# Mutations in a minibinder modelled against a Nosematidae AF-9 homolog

The target is the protein AF-9 homolog from Nosematidae, or possibly one domain of it.

Target sequence: MCLQEYSTVPIIIGSEAVFVPENERAFPELTHEWKCYVKATPGVLKTVQFRLHESFKNPYINVLQEPFQISEKGWGEFTIQIKIILFNNEKINTNHYLKLHGSTYPLVSERVDTIAYKGEAVPIDPGYMFEYVDDDEEYKRIDEGINYMLELLEDRKNK

Starting binder sequence: SVMATVELFEKQVREIRAAFQRDFGAAKAAGDALQTMKVLIETRQKVLDKTAEIERFLKENPN

Structure prediction before any mutation:
């Protein structure tokens, strides 16, 4: 009997949106610019296929090399369907809800997911996947965001 | 009431901080770089989402 070996690899799936001021819009309804991306250690991803809402002129987009991302303009939030083809040709179907509307921009919405595949472990390069270079500095930035929320709420309570 | 909601938000934010401190500390103590990264990204997202929720509420409920 041959044992099947499985390994895991982390990926980041996300989007970033910016608000477009009215005087900079090609058309009034195109209120936002956004990108959607899949990130992993180099060599893990072979192809990422994005399927957009049917209202887009070209809703099927294949990205064959780094960076595995797409950029578009729009106003509506919808779920992007994502097909990932790994280095070994295994296929993963997932999705990402495109978040466009918020009070603070750029508006980032992302998650970490763990992908299982058949084969030996691929070396992980955390520096490539993650856009911070120091865990303690990122901790401080996050904690400052927590303080900001508490200050907003305390200000409301004291008025 | 508005003030009850403000107090609920404070509780939720303090819970986010407590979980963050605990999970980051545990991951760092274990030397688990991947878990440390997951805690940072996931907490950052929770903070962004909660901030947006609070700001919208305060805008919709001015003094």
């Amino acid at each position: 009997m041959c044992l099947q070996e499985y390994s895991t690899v982390p990926i980041i799936i996300g989007s970033e949106a910016v608000f477009v001021p009215e005087n900079e819009r090609a058309f009034p309804e195109l209120t936002h610019e956004w990108k959607c991306y899949v990130k992993a250690t180099p060599g893990v991803l072979k192809t990422v296929q994005f399927r957009l809402h049917e209202s887009f002129k070209n809703p099927y987009i294949n990205v064959l090399q780094e960076p595995f991302q797409i950029s578009e303009k729009g106003w509506g939030e919808f779920t992007i369907q994502i097909k990932i083809i790994l280095f070994n040709n295994e296929k993963i179907n997932t999705n990402h809800y495109l978040k466009l509307h918020g009070s603070t921009y750029p508006l980032v919405s992302e998650r970490v997911d763990t992908i299982a595949y058949k084969g030996e472990a691929v070396p992980i390069d955390p520096g490539y996947m993650f856009e911070y270079v120091d865990d303690d500095e990122e901790y401080k930035r996050i904690d400052e965001g927590i303080n900001y929320m508490l200050e907003l709420l305390e200000d409301r309570k004291n008025k | 009431s508005v003030m009850a909601t403000v107090e609920l938000f404070e509780k939720q934010v303090r819970e986010i901080r407590a979980a963050f401190q605990r999970d980051f500390g545990a991951a760092k103590a274990a030397g688990d770089a991947l878990q440390t990264m997951k805690v940072l990204i996931e907490t950052r997202q929770k903070v962004l989402d909660k901030t947006a929720e609070i700001e919208r509420f305060l805008k919709e409920n001015p003094n």

All structures and changes in binding described here come from computational prediction, not from laboratory measurement.

(1) The candidate p.Val2Ala/p.Val47Leu ranks better than the starting binder. Residue 2, in the binder's first helix, only grazes target Arg156 as either valine or alanine. In the second helix, Val47 lies against target Gly145, Ile146 and Met149, and leucine keeps these partners while also reaching Ile142. Fuller coverage of this nonpolar helical surface is a plausible reason for the gain, although the two mutations are not separated. Both are carried forward in the template, the best design so far, on which each new candidate is built.

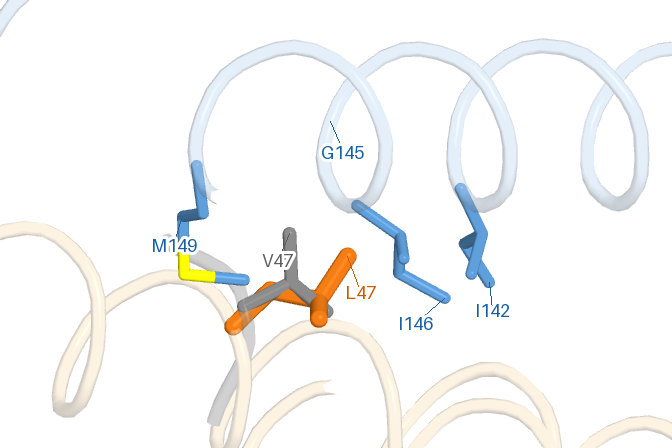
The p.Val47Leu site with target Ile142, Gly145, Ile146 and Met149; in the close-ups, the old side chain is gray, the new one orange and target residues blue. Only one of the repeated predictions is pictured each time, with dashes for its possible hydrogen bonds; the text follows the consensus of the predictions, so the two can differ.

(2) The calculation disfavors p.Leu47Gln. Glutamine stays beside target Gly145 and Met149 but loses Ile142 and Ile146. Its polar amide is probably a poor substitute for leucine's branched hydrocarbon against these isoleucines, and the template keeps Leu47.

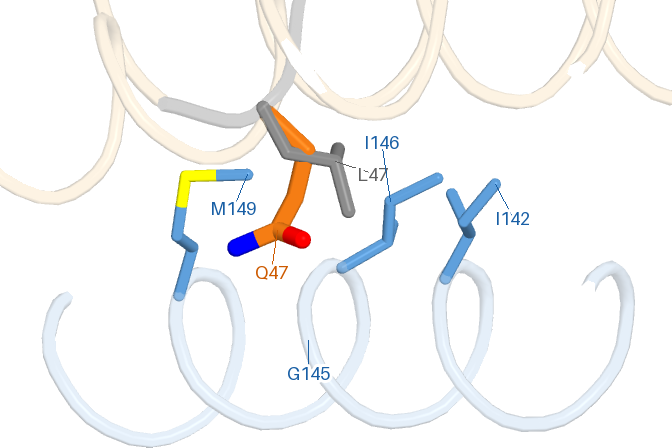
The p.Leu47Gln site with target Ile142, Gly145, Ile146 and Met149.

(3) With p.Thr51Asp, the design ranks worse. Thr51, a helical turn beyond Leu47, rests against target Tyr148 and Met149. Aspartate retains Met149 and forms a hydrogen bond to target Ser103, but gives up Tyr148. The new bond may not repay the cost of placing a charge beside a largely nonpolar surface.

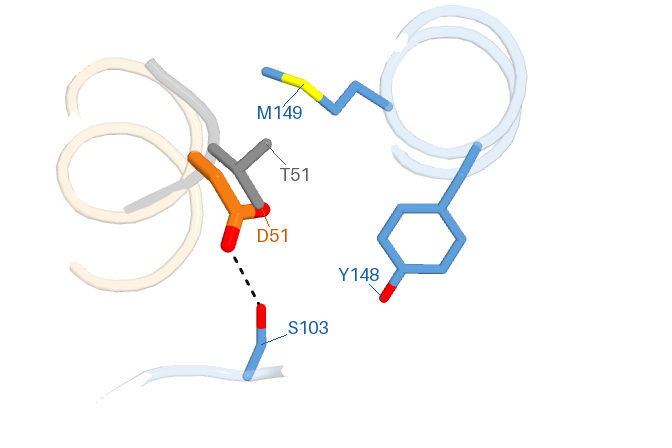
The p.Thr51Asp site with target Ser103, Tyr148 and Met149.

(4) The pair p.Arg17Met/p.Met37Tyr is predicted to be tolerated, ranking about level with the template. In the first helix, Arg17 forms a salt bridge with target Asp143 and a hydrogen bond to Asn147, and it also touches Ile146; methionine keeps only the Ile146 contact. In the second helix, Tyr37 preserves the contact of Met37 with target Phe130 and exchanges Met129 for Pro126. The arginine's polar bonds may be dispensable, or the two mutations may offset each other. Neither is carried forward.

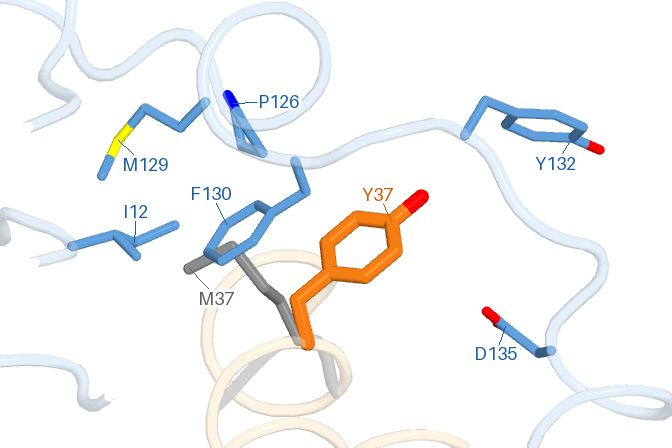
The p.Met37Tyr site with target Ile12, Pro126, Met129, Phe130, Tyr132 and Asp135.

(5) The mutation p.Lys28His is computed to be strongly unfavorable. Lys28, late in the first helix, lies along target Asp135 and forms a salt bridge with it, whereas histidine only brushes Asp135 and Asp136. A shorter, more rigid side chain may be unable to settle against this part of the target. The template is unchanged.

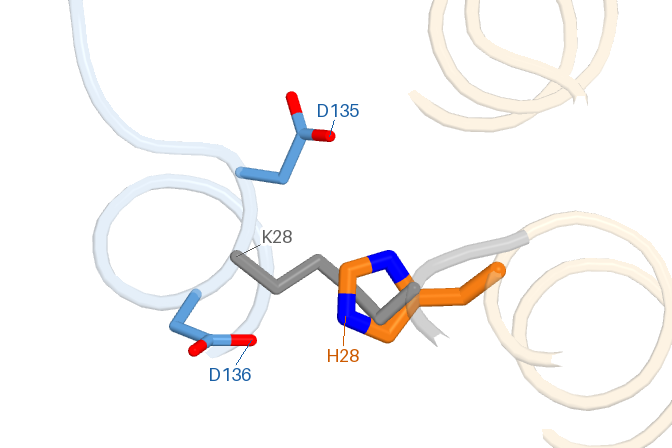
The p.Lys28His site with target Asp135 and Asp136.

(6) The candidate p.Val13Tyr ranks much worse. Val13, midway along the first helix, sits against target Met149 and Leu150, and tyrosine adds Ile146 to these. However, binder Glu10 loses target Leu153, and binder Met37 and Ile41 lose Met129 and Ile12, respectively. The large ring may be disturbing the fit between the chains, so an added local contact is no guarantee of a better design.

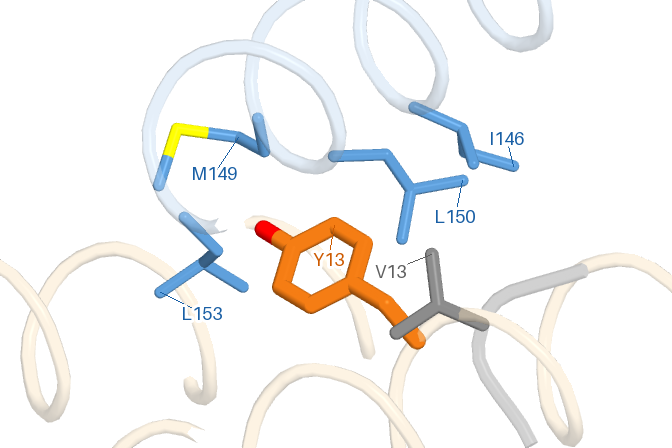
The p.Val13Tyr site with target Ile146, Met149, Leu150 and Leu153.

(7) The calculation finds p.Asp49Asn unfavorable. This second-helix position makes no lasting contact with the target as either residue. The mutation removes a negative charge and some contacts shift elsewhere, but these do not explain the result. Asp49 stays in the template.

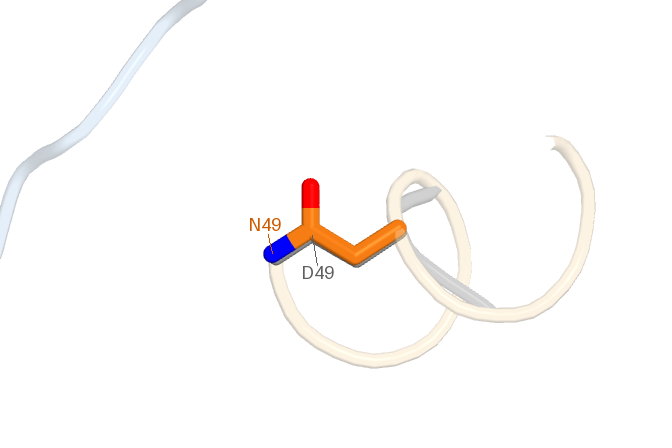
The p.Asp49Asn site, with the old binder laid onto the new pose and no target residue near enough to be drawn.

(8) Together, p.Phe9Leu/p.Arg44Ser are predicted to be severely damaging. Leucine at position 9 of the first helix maintains the phenylalanine's contact with target Leu153. In the second helix, Arg44 forms salt bridges with target Glu110 and Glu138, while the short, uncharged serine makes neither and only skims Ile142. Loss of this link between a target strand and helix is the more visible explanation, but a contribution from the smaller residue 9 cannot be excluded.

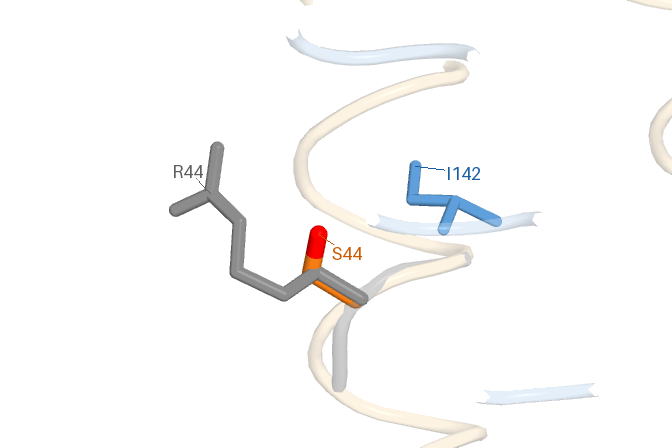
The p.Arg44Ser site with target Ile142, the old binder laid onto the new pose.

(9) A large fall in rank follows p.Leu58Met. Near the end of the second helix, Leu58 meets target Leu152 and Arg156; methionine keeps Arg156 but moves from Leu152 to Leu153. Branched leucine may seat the helix end better than a flexible, unbranched chain does, although so modest an exchange hardly accounts for the size of the effect.

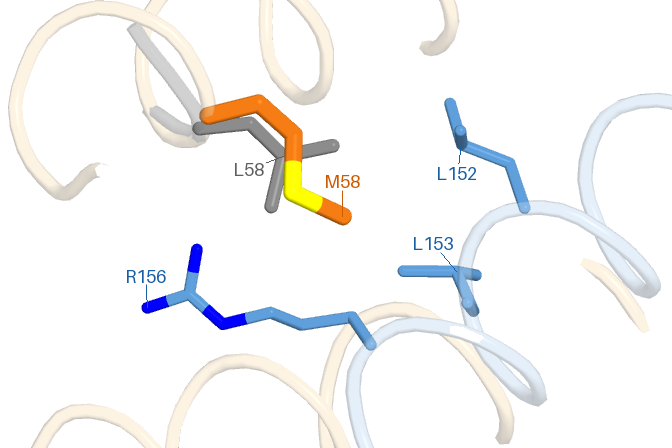
The p.Leu58Met site with target Leu152, Leu153 and Arg156, the old binder laid onto the new pose.

(10) The candidate p.Lys50Ile/p.Glu55Asp is disfavored. Both positions lie in the second helix. Lys50 leans on target Met149, and isoleucine has no consistent partner there. Glu55 forms hydrogen bonds with target Ser103 and Tyr148, while aspartate, with the same charge on a shorter chain, makes only marginal contact with Ser103. Reduced reach could matter at either position, and their effects cannot be told apart.

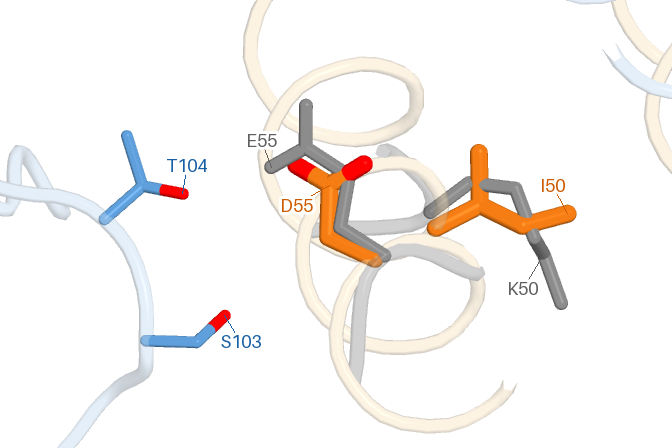
The p.Lys50Ile/p.Glu55Asp sites with target Ser103 and Thr104, the old binder laid onto the new pose.

(11) The combination p.Glu10Asp/p.Leu47Arg ranks below the template. Glu10, in the first helix, touches target Leu153 and forms a salt bridge with Lys157, close to the like-charged Glu154. Aspartate keeps the bridge but loses Leu153. Binder Arg47 retains target Gly145, Ile146 and Met149, but loses Ile142 and brings a charge to a nonpolar patch. Either mutation, or both, could be responsible.

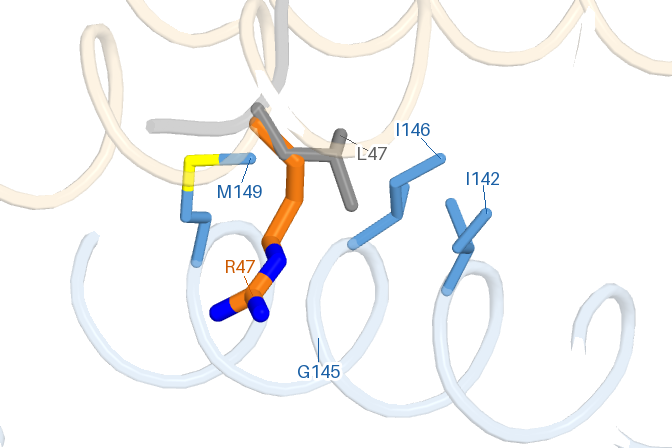
The p.Leu47Arg site with target Ile142, Gly145, Ile146 and Met149.

(12) The mutation p.Gln45Tyr is predicted to be damaging. From the second helix, Gln45 forms hydrogen bonds with Ser109 and the backbone of Glu110 on a target strand. Tyrosine makes neither bond and has only glancing contact with Glu110. An amide, which can both donate and accept hydrogen bonds, seems to suit this strand better than a bulky ring.

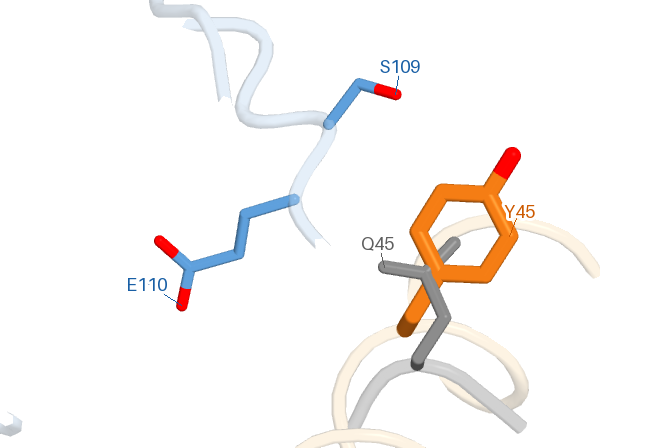
The p.Gln45Tyr site with target Ser109 and Glu110.

(13) The pair p.Met37Gln/p.Leu47Val is computed to be unfavorable. Binder Gln37 keeps target Phe130 but loses Met129, and returning residue 47 to valine again leaves target Ile142 beyond its reach. The result agrees with a preference for leucine at 47, but does not isolate it, because position 37 becomes polar at the same time.

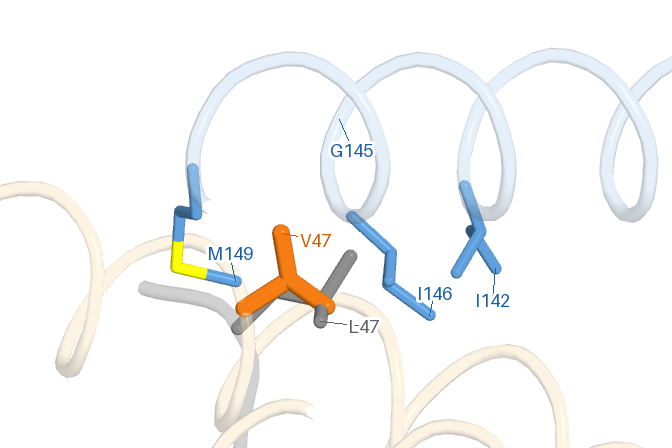
The p.Leu47Val site with target Ile142, Gly145, Ile146 and Met149.

(14) On its own, p.Glu10Leu ranks worse. Leucine touches target Leu153 and Glu154 and removes the like-charge pairing with the latter, but it loses Lys157. New salt bridges from binder Glu7 to target Lys157 and from binder Arg14 to target Glu154 do not make up the difference. Glutamate may suit this position because it reaches both Leu153 and Lys157, which neither aspartate nor leucine does.

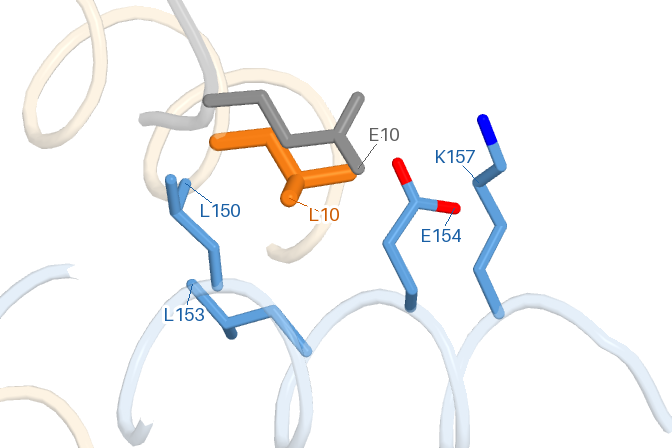
The p.Glu10Leu site with target Leu150, Leu153, Glu154 and Lys157.

(15) The calculation strongly disfavors p.Glu55Ile. Isoleucine cannot reproduce the glutamate's hydrogen bonds to target Ser103 and Tyr148, and it scarcely meets Ser103. Together with the aspartate in candidate 10, this suggests that position 55 needs both length and a polar tip.

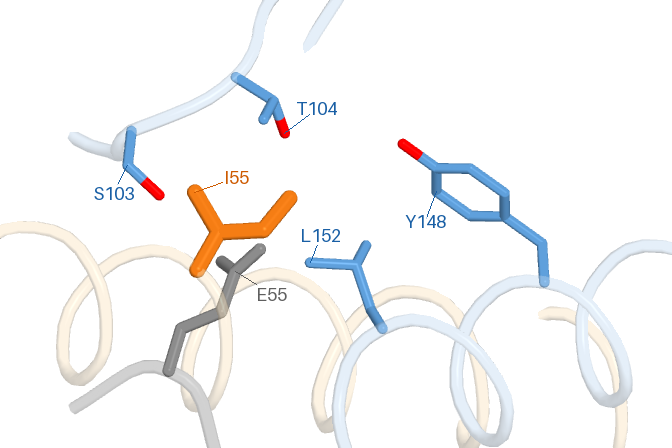
The p.Glu55Ile site with target Ser103, Thr104, Tyr148 and Leu152.

(16) The candidate p.Arg17Gly/p.Phe24Tyr ranks worse. Glycine removes the bonds from binder residue 17 to target Asp143 and Asn147, along with most of its contact with Ile146. Farther along the first helix, Tyr24 keeps the phenylalanine's contact with target Tyr139 but loses Asp135. Since the candidate with Met17 is tolerated without those polar bonds, lost coverage of Ile146 or glycine's tendency to loosen helices may matter more. The added hydroxyl at position 24 could also contribute.

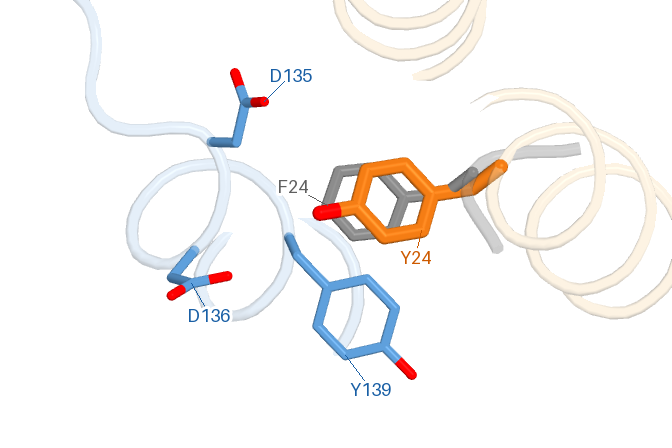
The p.Phe24Tyr site with target Asp135, Asp136 and Tyr139.

(17) The mutation p.Lys28Met is predicted to be advantageous and is carried forward. Methionine gives up the salt bridge with target Asp135 but, unlike histidine, still lies against that residue. Elsewhere, binder Val13 and Ile16 gain target Ile146 and binder Met37 gains target Val112, while binder Phe24, Thr36 and Leu40 lose Asp135. A long, flexible side chain therefore appears more important here than a positive charge, and the gain may come from the accompanying shift in nonpolar contacts.

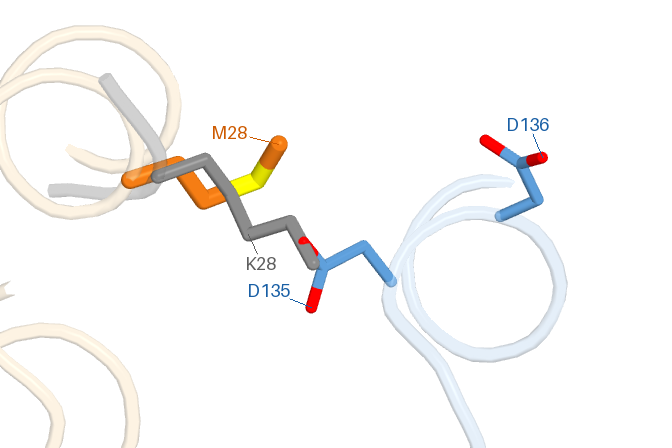
The p.Lys28Met site with target Asp135 and Asp136.

The best design overall is candidate 17, which carries p.Val2Ala/p.Lys28Met/p.Val47Leu. It ranks far better than the starting binder, and its interface is predicted with confidence.

Final binder sequence: SAMATVELFEKQVREIRAAFQRDFGAAMAAGDALQTMKVLIETRQKLLDKTAEIERFLKENPN

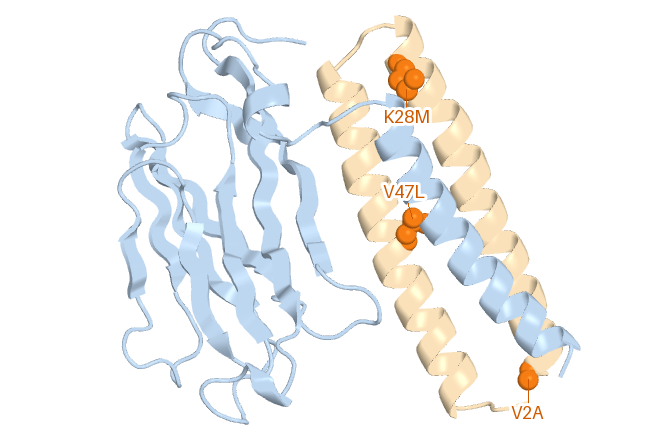
The whole final complex, with the target pale blue, the binder pale orange and the side chains that differ from the start as orange spheres.

The predictions favor a binder that covers the nonpolar face of the target helix, from Tyr139 through Ile142, Ile146 and Met149 to Leu152 and Leu153, with closely fitting side chains. On the binder, these are leucine at 47 and 58, compact valine at 13 and uncharged threonine at 51. Binder Phe20 and Ile54 also cover this face, and Ile41 meets target Ile12, Val112 and Phe130, though none of these is varied. Opposite target Asp135, the calculation prefers flexible methionine at binder position 28 to lysine, and both to histidine.

Around this core, the predictions favor polar side chains long enough to reach their partners: binder Glu10 for target Lys157, Gln45 for Ser109 and the Glu110 backbone, and Glu55 for Tyr148. Binder Arg44, paired with target Glu138, probably belongs with them, although it is changed only alongside another mutation. The calculation weighs against a polar residue at binder position 47, aspartate at 51, tyrosine at 13 or 45, methionine at 58, and shortened or nonpolar replacements for the glutamates at 10 and 55. It also prefers aspartate to asparagine at 49, for reasons the contacts do not reveal.